The binder covered a face of avidin built mainly from β-strands, where aromatic and aliphatic side chains formed a broad hydrophobic patch bordered by loops and polar residues. All structures and effects on binding described here were computed, each verdict reflecting how a structure prediction model rated the interface.

The target sequence, from Sauria, was: MQITNVSDSGAFSGIYQTAVSNSSKPIRPSQLKGVQHQVVDQRAQPTFGFTVDWSFSDSITVFVGQCFQDEDGKEQLKTTWLLRENVGSSKEDWGATK

The starting design, an 81-residue minibinder, was: GPSVELTENDDGTVTFTLSFDDDDDIADIEEKLREVLREKLGLSDEQVDAQFPQIFALILFGLNRGRSRVTIETPARFLRS

The predicted pose of the binder on its target:
């Protein structure tokens, strides 16, 4: 994954690309876009959200979370995500978000 | 090599702790993460394939912030869906 730009507003974008593939299919990079919210305090622990548009499946994942840094300098990401799969009709909708 | 540690917490979350040395290859991290998902959580191959990209993307996001140690905490039920 390469985060290519972070704007002054906290918007960022990048790509996700796995380093290992045993697949015979070419793997295109997946596009990633998100924002982080950083308070004025330089010790702020930003909240973030980003979406990955998966290149190898008809799905997206939305991540939300917060970065924490304890007194020892260890970084912790506390996060949840929702994976939304493509379905053929609206009556299959209830199982498509994981 | 890299290490991926997994703890199931009392509040229903799972914590992944990744440690990464300068000599470690990203491909080794991928392999170790898949192993941990299978062996520690008992996920099927289909469940591993479904959840690996999300967890790995978070690991890479944390590493892209310039850290050699990243901890991820998420509800356990998201891993078994």
């Amino acid at each position: 994954m390469q985060i290519t730009n972070v704007s002054d507003s906290g918007a960022f974008s990048g790509i996700y690309q796995t380093a290992v593939s045993n697949s015979s299919k070419p793997i295109r990079p997946s596009q990633l876009k998100g924002v982080q919210h950083q308070v004025v305090d330089q010790r702020a622990q930003p909240t973030f959200g980003f979406t990955v548009d998966w290149s190898f499946s008809d799905s997206i994942t939305v991540f939300v979370g917060q970065c924490f840094q304890d007194e020892d300098g260890k970084e912790q990401l506390k996060t949840t995500w929702l994976l939304r799969e493509n379905v053929g009709s609206s009556k299959e909708d209830w199982g498509a978000t994981k | 090599g890299p290490s991926v540690e997994l703890t199931e917490n009392d509040d229903g979350t799972v914590t992944f702790t990744l440690s990464f040395d300068d000599d470690d290859d990203i491909a080794d991290i991928e392999e170790k993460l898949r192993e941990v998902l299978r062996e520690k959580l008992g996920l099927s191959d289909e469940q591993v394939d479904a959840q690996f990209p999300q967890i790995f993307a978070l690991i890479l996001f944390g590493l892209n912030r310039g850290r050699s140690r990243v901890t991820i905490e998420t509800p356990a039920r998201f891993l078994r869906s």

In the starting model, binder helix 2 laid Leu58 and Phe61 against the patch, while binder strand 3 paired with the target backbone from Glu75 to Thr79. All mutations were in the binder, and each variant was made from the best design up to that point, called the parent.

The Q54E/S81T variant scored about level with the parent. On helix 2, Glu54 kept the glutamine's contacts with target Thr61, Phe63 and Trp81, added Trp54 and hydrogen-bonded to Thr61. The binder's terminal residue contributed little in either form. Lost packing at binder Leu58 and Leu79 may have offset the new bond.

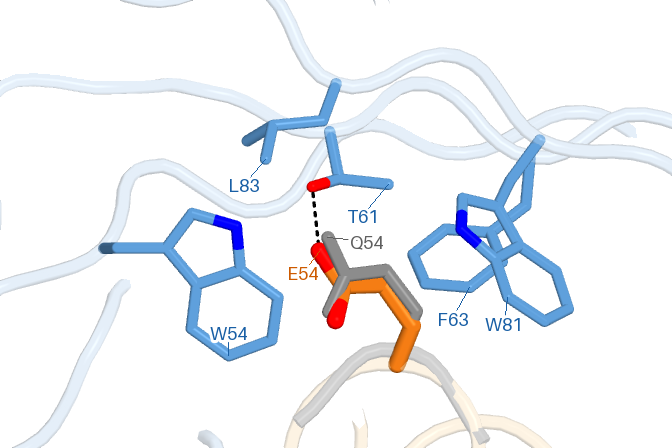
Q54E is shown with the old side chain in gray, the new one in orange, and target Trp54, Thr61, Phe63 and Trp81 in blue. Dashes in these pictures mark polar contacts in a single prediction; the text goes by what most predictions agree on, which may be fewer bonds.

Combining E30D, A57V and R65L made little difference. Val57 reached beyond target Tyr16 to Met1, Phe50, Trp54 and Phe63. However, the shorter Asp30 on helix 1 lost the hydrogen bonds to target Thr18 and Val20, and Leu65 gave up a salt bridge to target Glu75, so gains and losses may have cancelled.

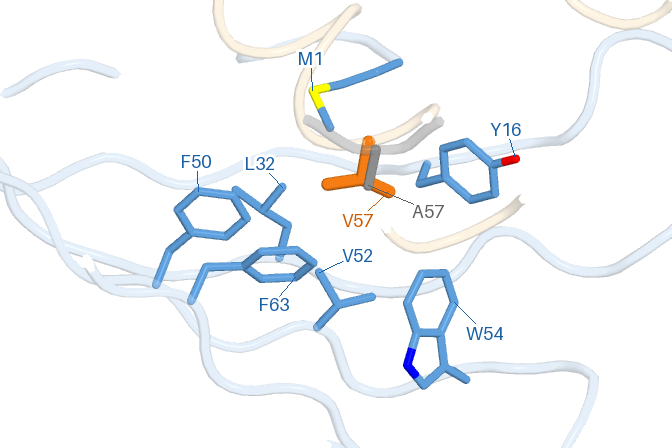
A57V is shown among target Tyr16, Phe50, Trp54 and Phe63.

With L60H, F61R and R65A, the design scored far below the parent and could not be placed reliably. These helix 2 positions had covered target Met1, Tyr16, Cys67, Glu75 and a cluster of Phe12, Phe48 and Phe50. Burying a charge in that cluster was a plausible cause, although the mutations were not separated.

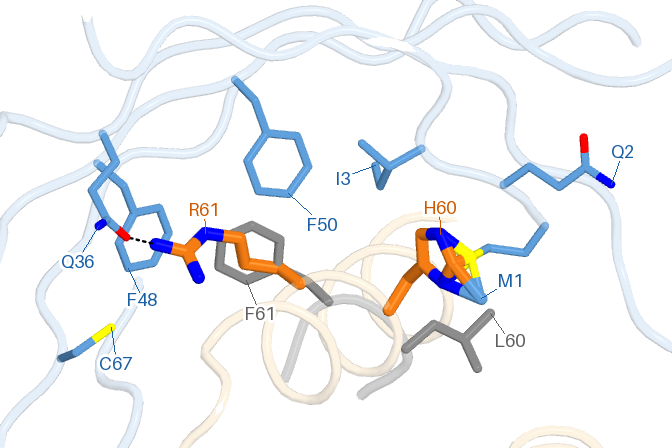
F61R and L60H appear with target Met1, Phe48 and Phe50.

F52T, F61E and R65S together also scored far below the parent, leaving no trustworthy model of the complex. Binder Phe52 had only grazed target Tyr16, whereas Phe61 had sat in the phenylalanine cluster, where a carboxylate would probably be poorly solvated.

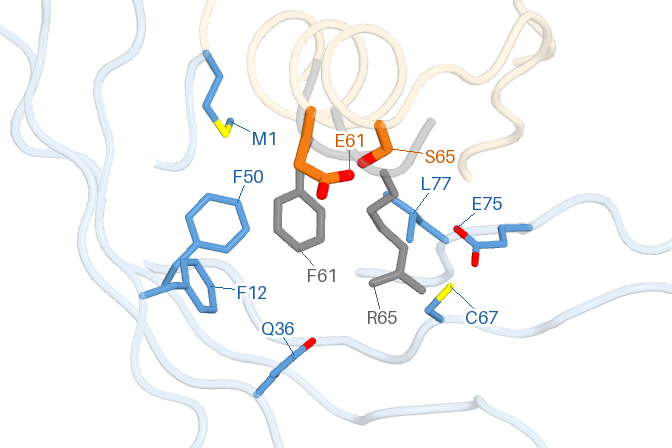
F61E and R65S appear with target Phe12, Phe50, Cys67 and Glu75.

The I55T/F61Y variant scored below the parent, and its placement was uncertain. Binder Ile55 had made only marginal contact with target Trp81, and tyrosine preserved the ring that faced the cluster, so the contacts did not explain the drop.

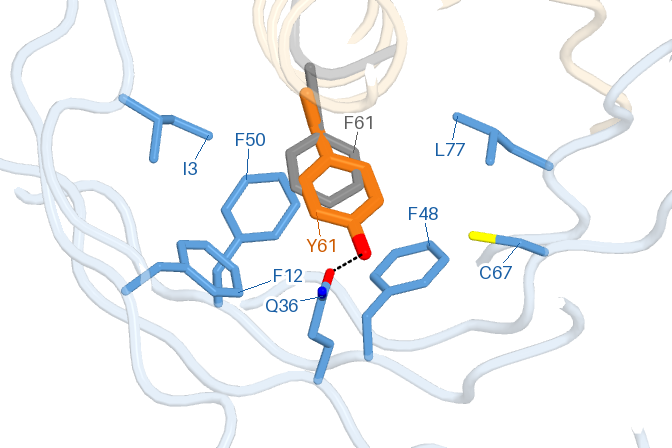
F61Y is shown with target Phe12, Gln36, Phe48 and Phe50.

A variant carrying A27G, E30D and N64H scored on a par with the parent. Gly27 and Asp30 made no lasting contact with the target loop around Val20, while His64 lay against target Ile3 as the asparagine had. The hydrogen bonds from binder Glu30 thus appeared dispensable.

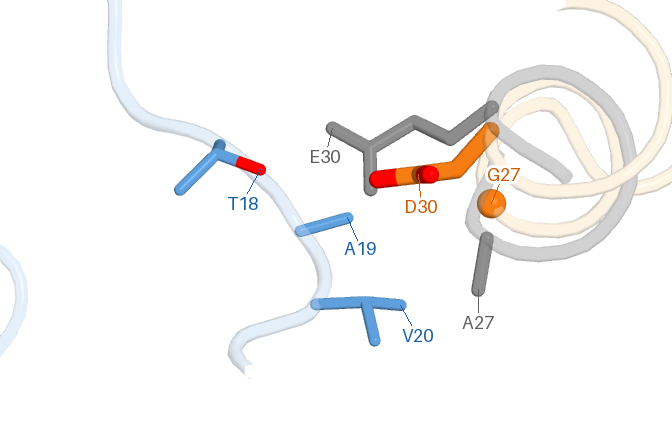
E30D and A27G are shown beside target Thr18, Ala19 and Val20.

Introducing L58A, F61H and I72G put the design far below the parent, with no dependable binding geometry. Binder Leu58 had rested on target Phe50, Phe63, Thr79 and Trp81, and binder Ile72 on target Leu77. Truncating both while making the ring at position 61 more polar probably removed much of the hydrophobic core of the interface.

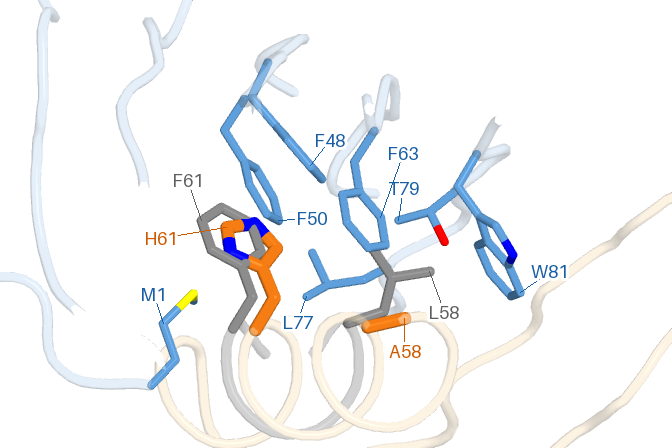
F61H and L58A appear with target Phe48, Phe50, Phe63 and Trp81.

L58V with R65L scored about the same as the parent. The smaller Val58 retained target Phe63 and Thr79 but no longer reached Phe50 or Trp81, and Leu65 again forfeited the salt bridge to target Glu75. Both losses seemed tolerable, as did some loosening of the strand pairing.

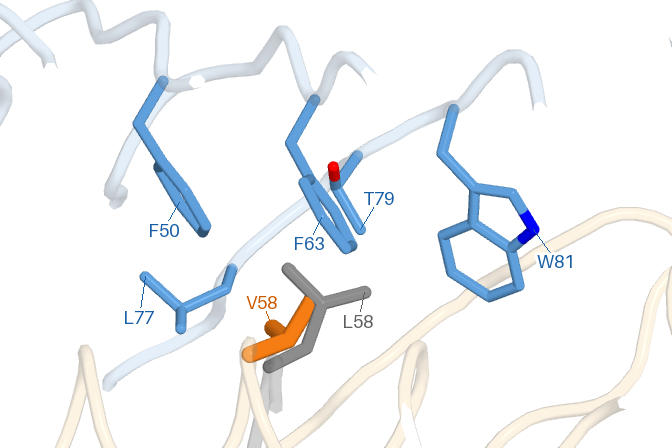
L58V is shown with target Phe50, Phe63, Thr79 and Trp81.

The F52M/F61Y variant likewise scored neither clearly above nor below the parent. Met52 made no stable contact, while Tyr61 stayed in the cluster, added target Cys67 and Leu77, and hydrogen-bonded to target Gln36. Because tyrosine could be accommodated, the earlier I55T/F61Y drop may have owed more to I55T.

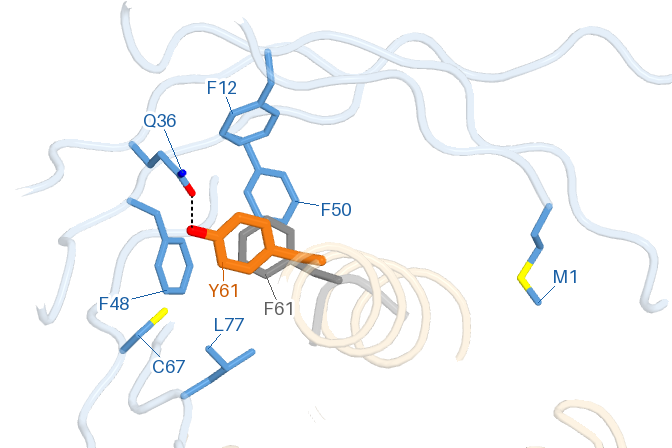
F61Y appears among target Phe12, Gln36, Phe48, Phe50, Cys67 and Leu77.

Pairing I55R with I72L gave a variant that scored below the parent and had no well-defined position on the target. The original isoleucines had brushed target Trp81 and contacted target Leu77, respectively. A second drop with a polar residue at binder position 55 hinted at a role in the binder's own packing, though I72L could also have been responsible.

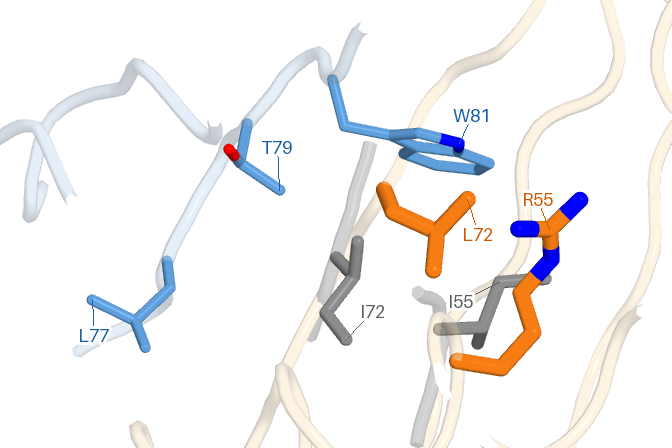
I72L and I55R are shown with target Leu77, Thr79 and Trp81.

The L60E/N64Q variant scored far above the parent and replaced it. Binder Leu60 had made only nonpolar contact with target Met1 and Tyr16, whereas Glu60 both lay against Tyr16 and hydrogen-bonded to it. Gln64 retained the contact with target Ile3, and binder Ala57 gained target Phe63. A carboxylate may suit this rim of the patch because it can accept a hydrogen bond while remaining partly solvated, but neither mutation was tested alone.

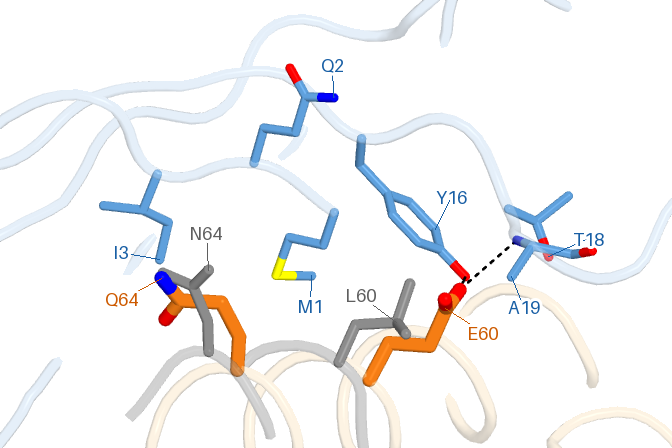
L60E and N64Q are shown with target Met1, Ile3 and Tyr16.

On this background, Q64N, R67V and F78Q scored below the parent. Asn64 traded target Ile3 for a hydrogen bond to the Met1 backbone. In the binder loop, Val67 lost the salt bridge to target Glu75 but reached Leu77, and on helix 3, Gln78 left target Leu82 and bonded to the Lys98 backbone. The new polar contacts may not have repaid the lost packing.

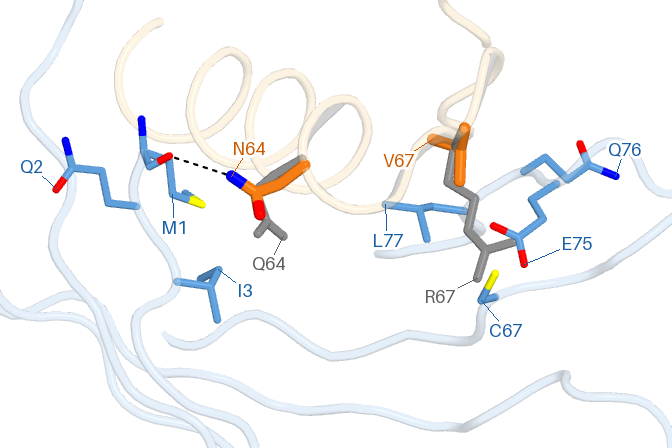
R67V and Q64N appear with target Met1, Ile3, Glu75 and Leu77.

The Q51I/F61D/E73G variant fell far below the parent. Asp61 touched only target Met1, abandoning the phenylalanine cluster, and the binder shifted. Ile51 lost a hydrogen bond to target Trp81, although Gly73 still paired with the target strand. The result again suggested that the cluster disfavored charge.

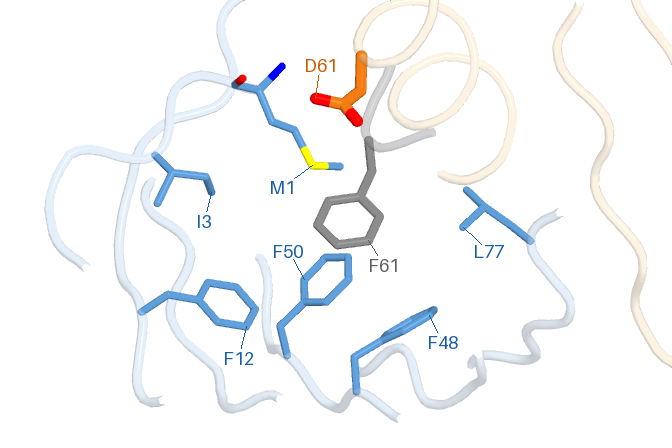
F61D is shown with target Met1, Phe12, Phe48 and Phe50.

Together, P53L, R67I and T74Q scored above the parent and were carried forward. Leu53 covered target Trp54 and Phe56, as the proline had. Ile67 exchanged the salt bridge for packing that ran from target Glu75 to Leu77, and Gln74 on strand 3 added a hydrogen bond to target Thr80 while staying on Trp81. These contacts, or leucine's greater helical preference, could have produced the gain.

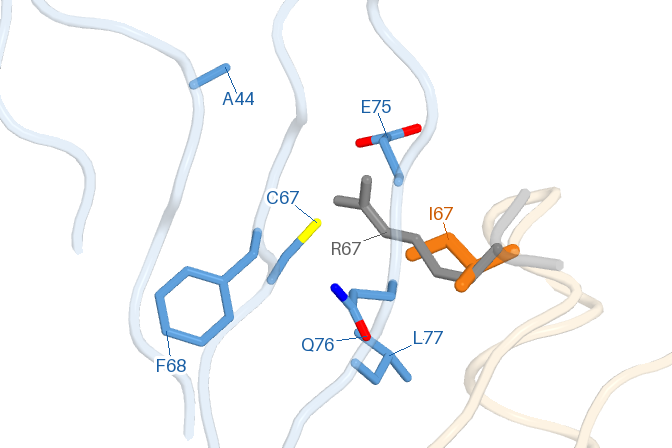
R67I is shown beside target Cys67, Glu75, Gln76 and Leu77.

Q64N combined with I67L scored below the new parent. Leu67 contacted the same target residues as the isoleucine. Asn64 bonded to the backbone of target Met1, which the glutamine had only skimmed, but the hydrogen bond between binder Glu60 and target Tyr16 disappeared, a possible source of the decline.

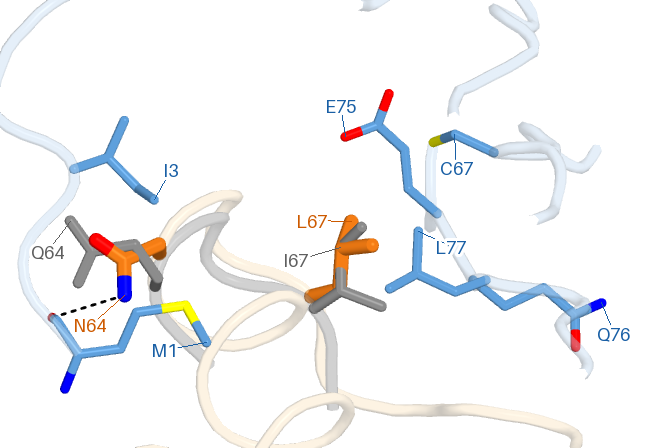
I67L and Q64N appear with target Met1, Ile3, Gln76 and Leu77.

The variant bearing I26L, E60A and Q74I scored far below the parent. Leu26 settled against target Ala19, but Ala60 could not keep the glutamate's hydrogen bonds to target Tyr16 and the Ala19 backbone, and Ile74 lost the bond to target Thr80. Since both positions retained nonpolar contact, the missing polar interactions were the likelier cause.

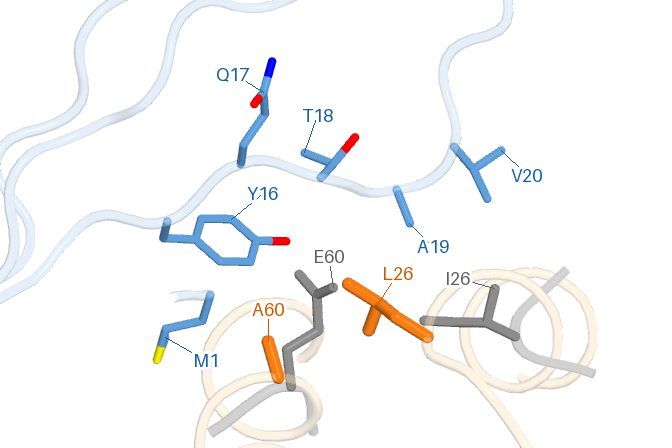
E60A and I26L are shown with target Tyr16, Thr18, Ala19 and Val20.

E30D, L58W and Q74T also took the design far below the parent. Trp58 touched more of the target than leucine had, adding Phe48, Phe50, Val64 and Thr80, yet binder Phe61 lost target Phe12. The indole may have crowded its neighbor in the core. Asp30 also lost target Val20, and Thr74 lost the bond to target Thr80.

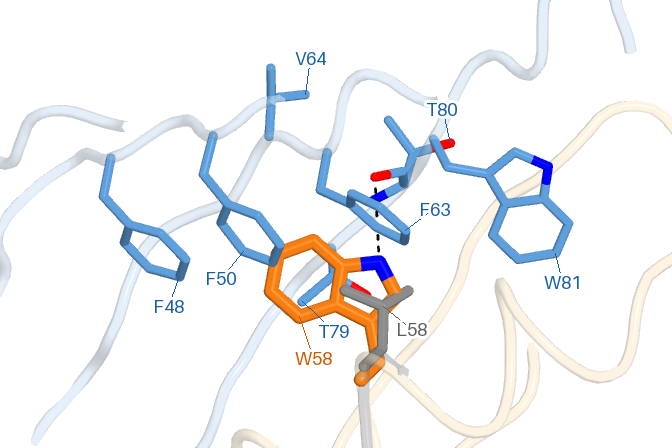
L58W appears among target Phe48, Phe50, Phe63, Val64 and Thr80.

The Q64K/F78L variant scored below the parent. Lys64, like the glutamine, was only loosely associated with the target's N-terminal end, and Leu78 kept the phenylalanine's contact with target Lys98. Such small differences offered no clear explanation.

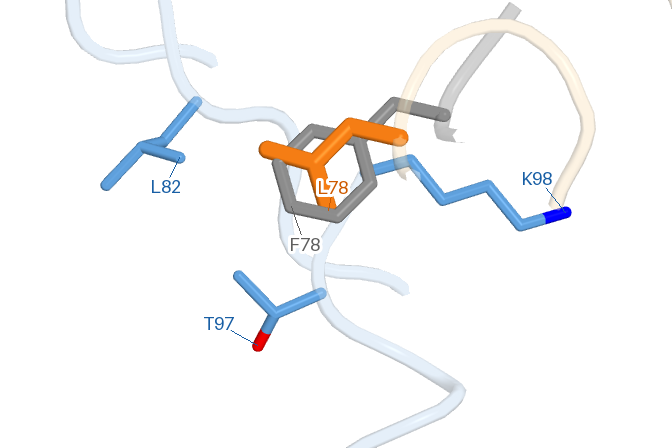
F78L is shown with target Leu82, Thr97 and Lys98.

With A57V, F61Y and R69L, the design scored above the parent, and all three mutations were kept. Val57 added target Phe50 and Trp54 to the alanine's contacts with Tyr16 and Phe63. Tyr61 held the cluster and gained target Ile3, while Leu69 preserved the arginine's contact with target Gln76 and backbone pairing with Leu77. Fuller packing was a plausible reason, but A57V and F61Y had brought no gain in earlier combinations, so the benefit may have depended on R69L or on the background.

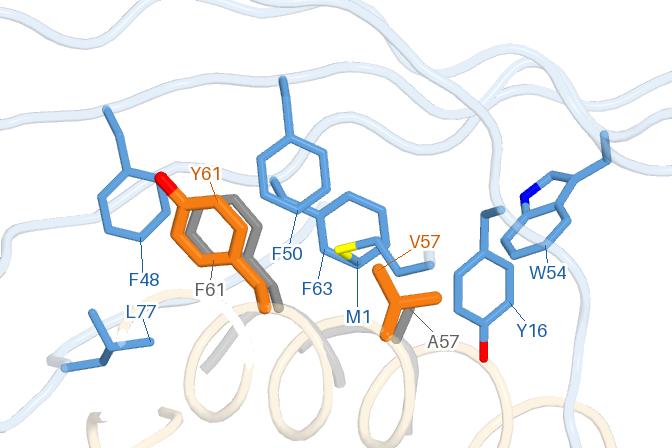
F61Y and A57V are shown with target Tyr16, Phe48, Phe50, Trp54 and Phe63.

This variant was the best overall, scoring far above the starting design with a confidently predicted interface. It carried P53L, A57V, L60E, F61Y, N64Q, R67I, R69L and T74Q.

Its sequence was: GPSVELTENDDGTVTFTLSFDDDDDIADIEEKLREVLREKLGLSDEQVDAQFLQIFVLIEYGLQRGISLVTIEQPARFLRS

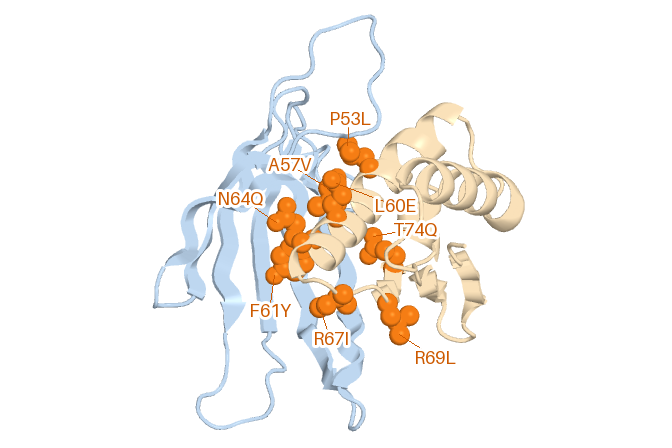
The whole final complex is shown with the target in pale blue, the binder in pale orange and the side chains that differ from the start as orange spheres.

Overall, the predictions favored a helix with a hydrophobic center and polar edges, beside a strand paired with target Leu77 and Thr79. Binder position 61 called for phenylalanine or tyrosine against target Phe12, Phe48 and Phe50, and position 58 for a medium aliphatic residue over target Phe63 and Thr79. Binder Leu53, Val57 and Ile67 completed the nonpolar cover in the best design. At the edges, the higher-scoring designs had glutamate at 60 to hydrogen-bond with target Tyr16, glutamine at 74 for target Thr80, and glutamine at 64 near target Met1. Salt bridges to target Glu75 and hydrogen bonds from binder Glu30 appeared optional. Because mutations were always combined, these preferences remained inferences. For higher predicted affinity, the changes to avoid in the binder were a charged residue or histidine at 61, tryptophan at 58, joint truncation of 58 and 72, polar residues at 55, replacement of Phe78, and removal of the hydrogen-bonding side chains at 60 and 74.